Nanobody swaps against an actinomycete DUF1905 protein

The site on this DUF1905 domain-containing protein from Actinomycetes poses a problem of mixed chemistry. Its strands expose tryptophan, methionine and proline beside threonine and arginine, while the neighbouring loops offer charges of both signs and accessible backbone. A binder has to cover the nonpolar surface while compensating the polar groups for the water it displaces. The binder here is a nanobody (VHH) of 116 residues. All structures and outcomes below are computed, so they are plausible predictions that no measurement has confirmed.

Target sequence: MAEKSALQFDARLRVAPEAASWTVFDVPGSRAFFGTGRPVRVTGTIDDQPVAITLMPIGNGAHVGPVKAATRAALGKAAGDLVRVRLNGPVA

Starting nanobody: QLQLVESGGGLVQAGGSMRLSCAASGTITDYIMGWHRQAPGKQRELVAKIFYEYTEYDDSVKGRFTISRDNTKNTVYLQMNSLKVEDTAVYYCAAYDLFDGRYAYWGQGTQVTVSS

Co-folded model of the target and the binder:
Amino acid sequence: MAEKSALQFDARLRVAPEAASWTVFDVPGSRAFFGTGRPVRVTGTIDDQPVAITLMPIGNGAHVGPVKAATRAALGKAAGDLVRVRLNGPVA
Amino acid sequence: QLQLVESGGGLVQAGGSMRLSCAASGTITDYIMGWHRQAPGKQRELVAKIFYEYTEYDDSVKGRFTISRDNTKNTVYLQMNSLKVEDTAVYYCAAYDLFDGRYAYWGQGTQVTVSS
Repeated sequence: MAEKSALQFDARLRVAPEAASWTVFDVPGSRAFFGTGRPVRVTGTIDDQPVAITLMPIGNGAHVGPVKAATRAALGKAAGDLVRVRLNGPVA
Repeated sequence: QLQLVESGGGLVQAGGSMRLSCAASGTITDYIMGWHRQAPGKQRELVAKIFYEYTEYDDSVKGRFTISRDNTKNTVYLQMNSLKVEDTAVYYCAAYDLFDGRYAYWGQGTQVTVSS
């Protein structure tokens, strides 16, 4: 069986009108990596802080990751700030 | 085709509470579900929205209203506490289609009237 992989990238937090104006990070290559254009529950880290979140699809098969206000406060980050994201792949 | 039917509206005195329900004809899990309202002579405005663990509220209702959903019943709720005359409106349930980037389905509305 293939080992589980992870998607790692840097992202700039933004307020996303296409995601009902939540604060989000874009997830490059997400449809190919997760194998779906539907919402995906993922675990991972944002700036090394563990997260379990649901990715929102955004109409072109890509996803965004909403970041709750409490998580943003814990990170000291806001829209416009850069974060390092690691998202674990789905379990086979 | 998703159909949405609101219920639970009516007359309530200021300071009172009321719970609205929105029954959907199918699975709502992957929609952003929301409550909107339209007072006479005003434009429809977002009140609250919910998607999985994420909720957001209009500032005018924050701390007084709570949106929730039960995906096993395909139902969305709006618990309204500490009601004010200004909350008087027709309340609509809506489903936001993330693929289309718009509210694709709307209920018929339920009247909420808050008397002083």

Residues are numbered sequentially along each chain, without an antibody numbering scheme. Each candidate is made from the incumbent, the best design so far, and is compared with it.

1. The first candidate carries Y52N in CDR2, and predicted binding is greatly reduced. Binder Tyr52 rests against target Pro39 and Thr54, whereas the asparagine variant cannot be placed reliably on the target. A short polar amide probably cannot replace the broad face that a ring offers to proline. The starting design remains the incumbent.

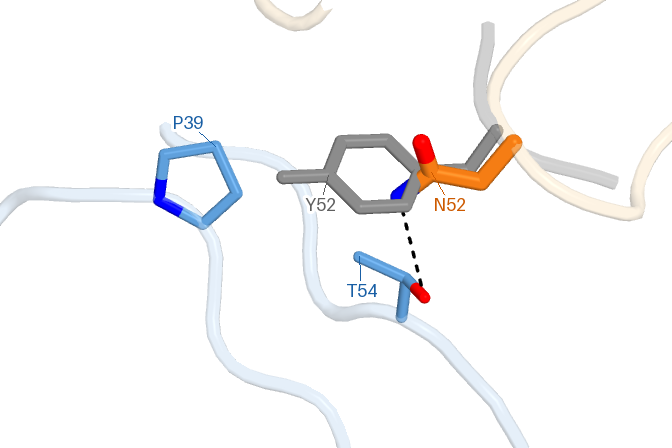
Y52N, with the old side chain in gray, the new one in orange, and target Pro39 and Thr54 in blue. Dashes in these pictures mark polar contacts in a single prediction; the text follows the consensus of the predictions, so the two can differ.

2. With T55M in CDR2, predicted binding is essentially unchanged. Binder Thr55 only grazes target Trp22, and methionine finds no lasting contact. The extra nonpolar length seems to have nothing to cover from this position, and the swap is not kept.

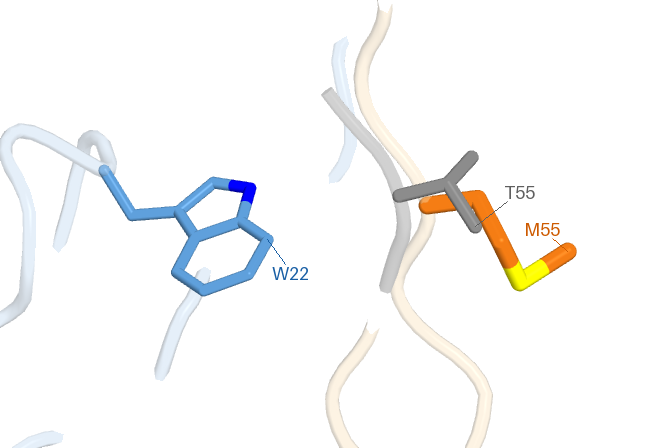
The T55M swap beside target Trp22.

3. G101A in CDR3 leaves predicted binding about the same. Binder Gly101 has no consistent partner, while alanine lies against target Glu18. A methyl group next to a flexible, charged side chain may bury too little to matter. The incumbent keeps glycine.

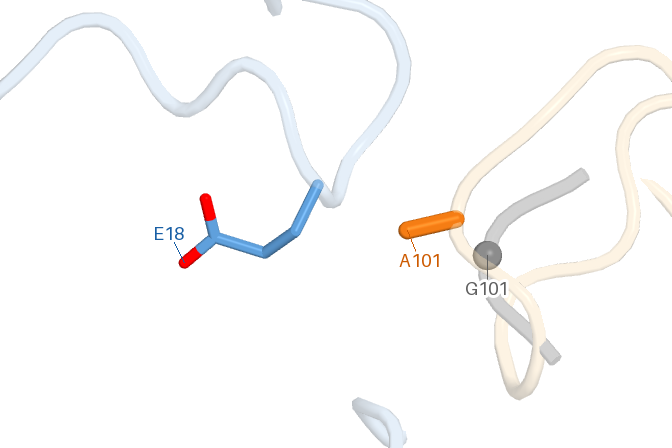
G101A shown with target Glu18.

4. The CDR1 swap D30L makes no appreciable difference to predicted binding. Binder Asp30 forms a salt bridge with target Arg38 and touches target Pro39, and leucine retains only the proline contact. The salt bridge may be worth little, as is common where water competes for the charges, or leucine's nonpolar surface may offset its loss. Aspartate stays.

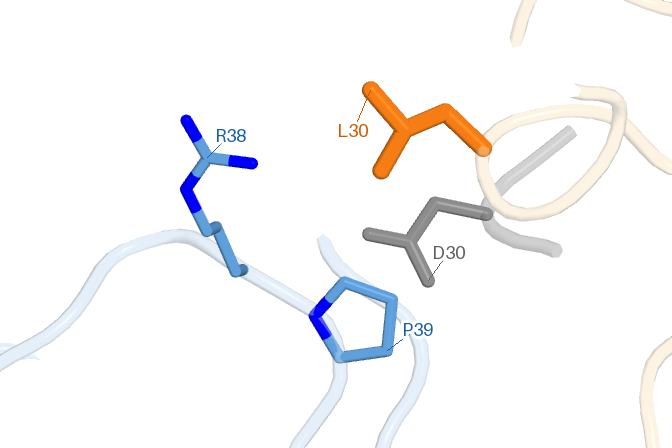
D30L with target Arg38 and Pro39.

5. This candidate has E53I in CDR2, and predicted binding is sharply reduced. Binder Glu53 pairs its charge with target Arg41, hydrogen bonds to the side chain and backbone of target Thr54, and lies against target Lys68. Isoleucine yields no dependable complex, probably because its branched hydrocarbon side chain cannot satisfy these polar partners. The swap is dropped.

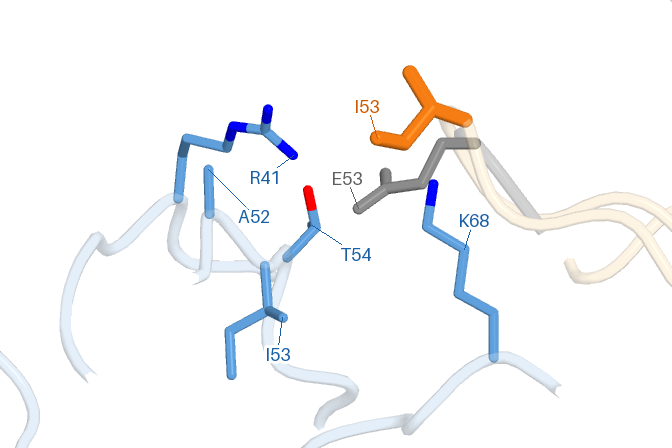
E53I among target Arg41, Ala52, Ile53, Thr54 and Lys68.

6. K49Y in CDR2 comes together with L98S in CDR3, and predicted binding is greatly reduced. In the incumbent, binder Lys49 hydrogen bonds to the backbone of target Ala20 and lies along target Trp22, while binder Leu98 covers target Met56 and Pro57. The double variant has no well-defined binding mode, and this candidate alone cannot show which swap is responsible. Neither is kept.

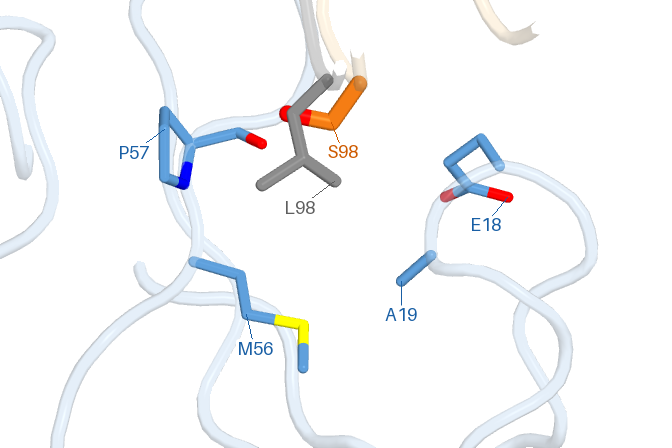
L98S, with the variant laid onto the earlier design's pose, near target Glu18, Ala19, Met56 and Pro57.

7. When K49Y is made alone, predicted binding is again greatly reduced. The nanobody's placement is once more uncertain, so this swap suffices to explain the previous result, and the effect of L98S remains unknown. Lysine offers a slender chain to target Trp22 and an amine to the backbone of target Ala20, a combination that a rigid ring probably cannot reproduce. The incumbent stands.

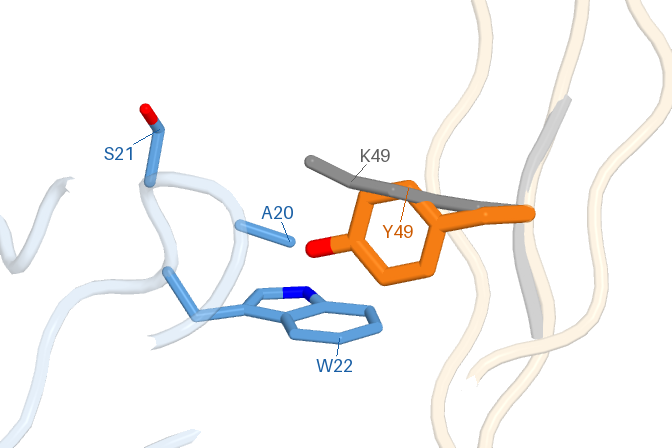
K49Y, with the variant laid onto the earlier design's pose, beside target Ala20, Ser21 and Trp22.

8. With Y52I in CDR2, predicted binding is steeply reduced. No trustworthy pose replaces the one in which binder Tyr52 meets target Pro39 and Thr54. Since isoleucine and asparagine both fare badly, nonpolar character alone appears insufficient, and the reach or flat shape of the ring probably matters. Tyrosine is retained.

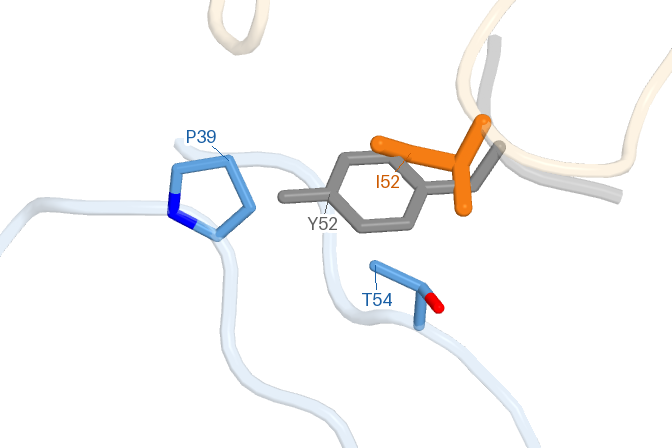
Y52I next to target Pro39 and Thr54.

9. E53Q in CDR2 is paired with F99K in CDR3, and predicted binding is improved. Binder Gln53 gives up the salt bridge to target Arg41 and the contact with target Lys68. It still hydrogen bonds to target Thr54, and its backbone partner switches from that residue to target Ala52. Binder Phe99 lies against target Pro57 and Gly59, whereas lysine only brushes the glycine. Neither swap can be credited separately, but binder position 53 apparently does not need a negative charge. This candidate becomes the incumbent, carrying both swaps forward.

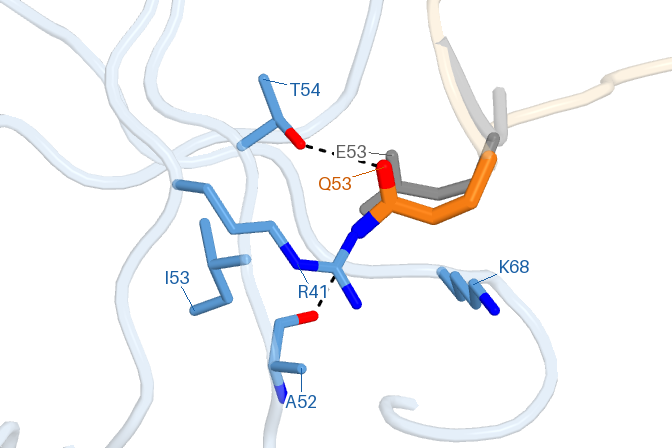
E53Q with target Arg41, Ala52, Ile53, Thr54 and Lys68.

10. T55F in CDR2 leaves predicted binding effectively unchanged. Phenylalanine, like threonine, only skims target Trp22, and elsewhere binder Ile32 loses contact with target Ala20. Taken with T55M, this suggests a peripheral position that tolerates bulk without profiting from it. The swap is not adopted.

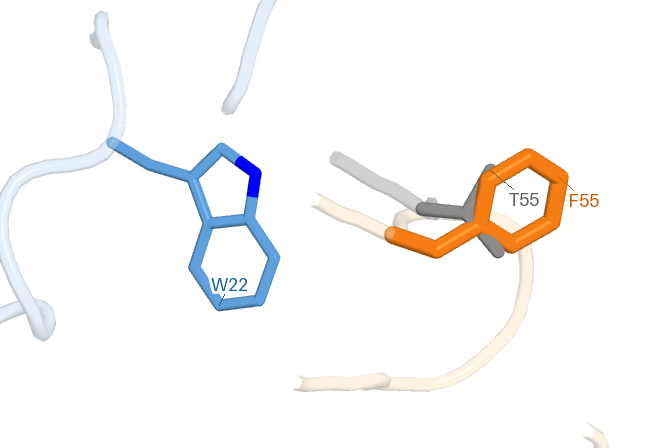
The T55F swap near target Trp22.

11. For the combination of I32F in CDR1 and Q53M in CDR2, predicted binding is greatly reduced. Binder Ile32 fits against target Ala20 and Trp22, and binder Gln53 hydrogen bonds to target Ala52 and Thr54. The variant cannot be positioned with confidence. Phenylalanine may crowd a snug space, and methionine lacks the amide that makes those bonds, so either or both could be responsible. Both are discarded.

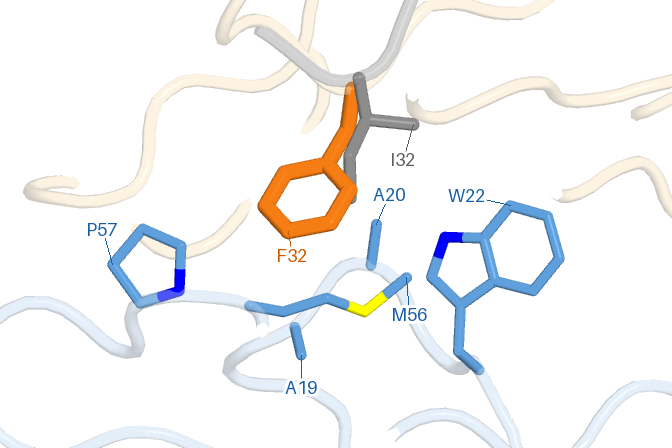
I32F among target Ala19, Ala20, Trp22, Met56 and Pro57.

12. Two CDR3 swaps, Y96F and L98G, together leave predicted binding about level. Without its hydroxyl, binder residue 96 loses hydrogen bonds to the backbone of target Pro17 and Glu18, though the ring still lies on target Glu18 and Ala20. Binder Leu98 covers target Ala19, Met56 and Pro57, while glycine makes only glancing contact with target Glu18, Ile58 and Gly59. The contacts do not explain why these losses cost so little. The incumbent is retained.

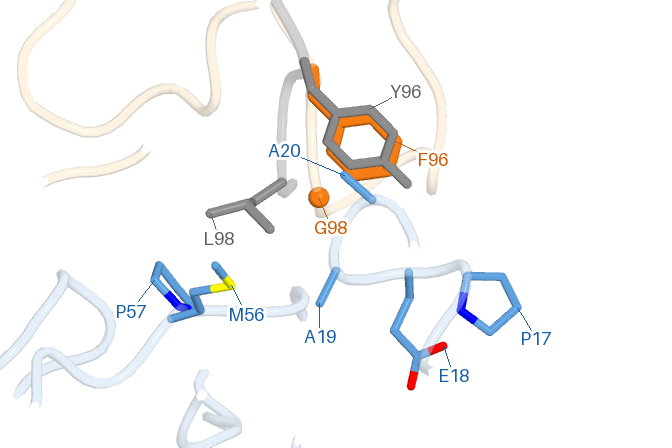
Y96F and L98G with target Pro17, Glu18, Ala19, Ala20, Met56 and Pro57.

13. F51V and Y52R replace adjacent rings in CDR2, and predicted binding is sharply reduced. Binder Phe51 sits among target Trp22, Pro39 and Met56, with binder Tyr52 alongside on target Pro39 and Thr54. No reliable complex emerges for the variant. Valine may leave a gap, and arginine brings positive charge toward a region containing target Arg38, but the two effects cannot be separated. Neither swap is kept.

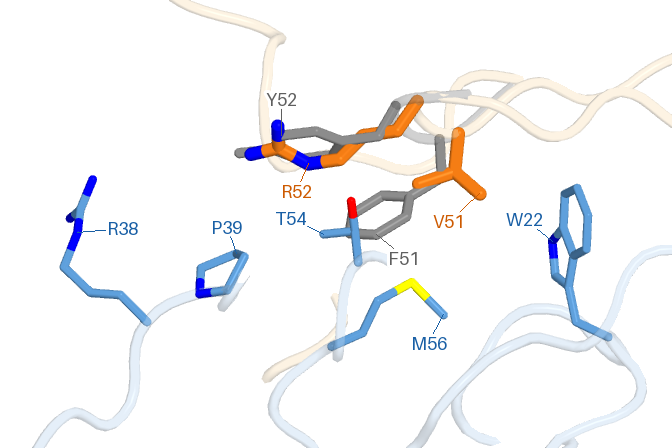
F51V and Y52R with target Trp22, Arg38, Pro39, Thr54 and Met56.

14. The single CDR2 swap F51L greatly reduces predicted binding. The fit of binder Phe51 against target Trp22, Pro39 and Met56 gives way to an uncertain pose. Leucine is also nonpolar, but it is smaller and not flat, so it probably fills this space poorly. Phenylalanine stays.

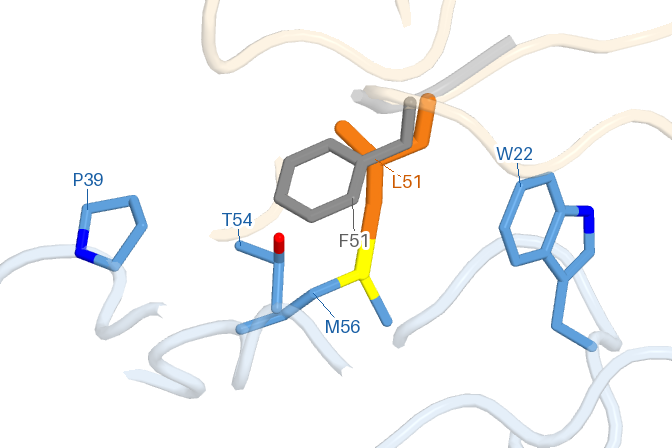
F51L amid target Trp22, Pro39, Thr54 and Met56.

15. With L98N in CDR3, predicted binding is improved. Leucine's nonpolar contacts with target Ala19, Met56 and Pro57 are exchanged for a hydrogen bond from binder Asn98 to the backbone of target Glu18. Binder Ile32 gains contact with target Ala19, while binder Tyr96 loses its hydrogen bond and packing with target Glu18. A short amide may suit this loop edge better than bulk, which is consistent with the tolerated loss of leucine in candidate 12. The L98N candidate becomes the incumbent.

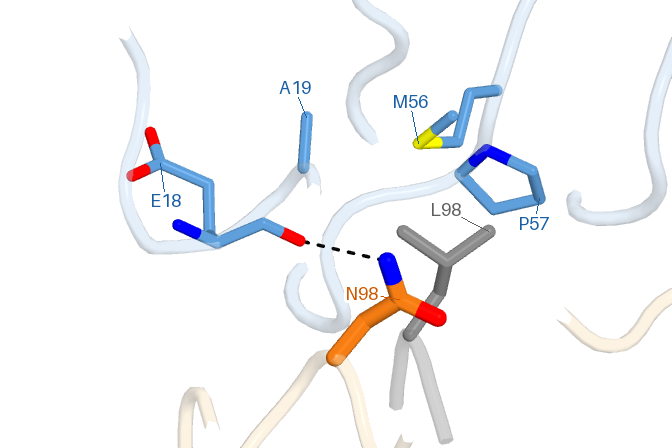
L98N beside target Glu18, Ala19, Met56 and Pro57.

16. This candidate carries F51M in CDR2, and predicted binding is reduced. Methionine keeps target Trp22 and Met56 and reaches target Pro66, but lacks the ring's contacts with target Pro39 and Thr54. Binder Tyr52 picks up target Met56, while binder Ile32 loses both that residue and target Trp22. A long, flexible side chain seems to stand in only partly for the ring, which may also hold its neighbours in place. The swap is set aside.

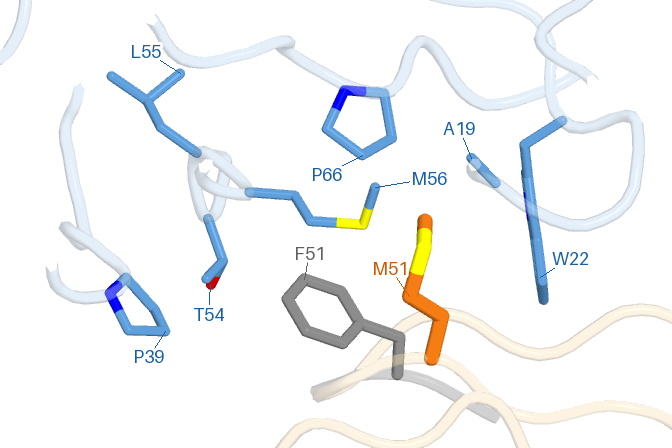
F51M with target Ala19, Trp22, Pro39, Thr54, Leu55, Met56 and Pro66.

17. G101A is made again, now on the current incumbent, and predicted binding is improved. Binder Gly101 scarcely reaches target Pro17, whereas alanine's methyl group settles against it. In candidate 3 the same swap meets target Glu18 to no benefit. The intervening swaps may have repositioned CDR3 so that the methyl finds a rigid, nonpolar partner. Alanine is carried into the new incumbent.

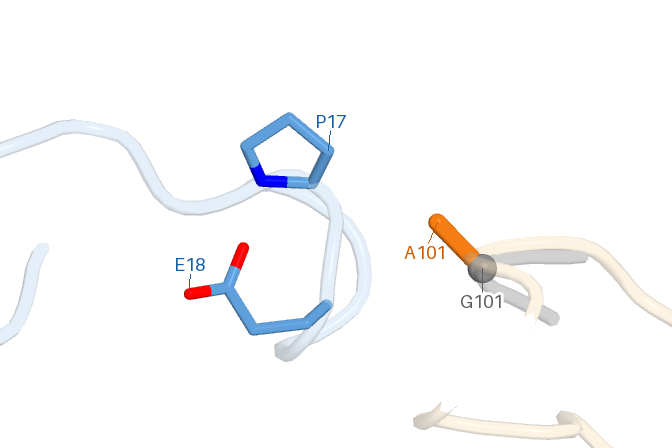
G101A shown with target Pro17 and Glu18.

18. With Y103S in CDR3, predicted binding is greatly reduced. Binder Tyr103 only brushes target Ala20 and serine has no stable contact, so the direct loss explains little. Elsewhere, binder Tyr96 and Asn98 lose their hydrogen bonds to the backbone of target Pro17 and Glu18 respectively, and the asparagine comes to rest on target Pro57. The ring of binder Tyr103 probably supports the shape of CDR3. The incumbent stands.

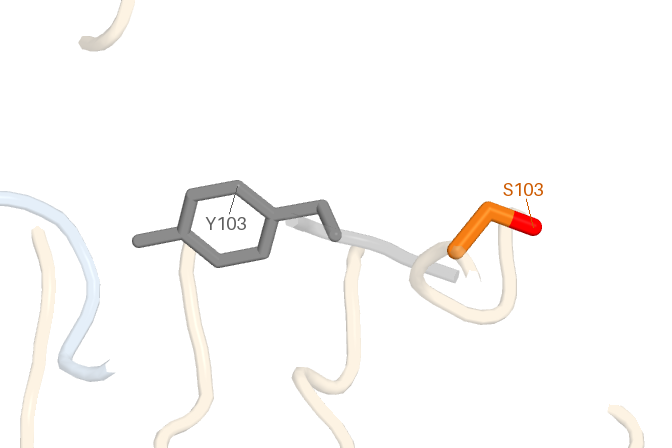
Y103S, with the old binder laid onto the new pose and no target residue close enough to be drawn.

The best design overall is candidate 17, which carries E53Q, L98N, F99K and G101A. Its predicted binding is greatly improved over that of the starting nanobody, and its interface is modelled with confidence.

Final nanobody: QLQLVESGGGLVQAGGSMRLSCAASGTITDYIMGWHRQAPGKQRELVAKIFYQYTEYDDSVKGRFTISRDNTKNTVYLQMNSLKVEDTAVYYCAAYDNKDARYAYWGQGTQVTVSS

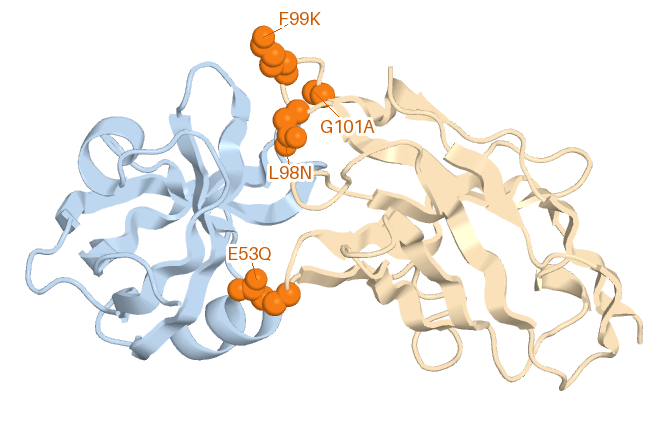
The whole final complex, with the target in pale blue, the binder in pale orange and the side chains that differ from the start as orange spheres.

The predictions favor an aromatic centre in CDR2. Binder Phe51 and Tyr52 together cover target Trp22, Pro39, Thr54 and Met56, and every tested replacement of either reduces predicted binding. Beside them, the favored residues are lysine at binder position 49, which reaches the backbone of target Ala20, and a side chain at binder position 53 that can hydrogen bond to target Thr54, such as glutamine or glutamate. Binder Ile32, Tyr54 and Glu56 also surround target Trp22, although no candidate tests them individually.

In CDR3, the predictions favor compact side chains matched to the target's loop: asparagine at binder position 98 for the backbone of target Glu18 and, in that setting, alanine at binder position 101 for target Pro17. They also favor keeping binder Tyr103 despite its slight direct contact. Added nonpolar bulk at binder positions 30 and 55 brings no predicted gain. The changes to avoid in the binder are removing the rings at 51, 52 or 103, putting tyrosine at 49, and making 53 nonpolar.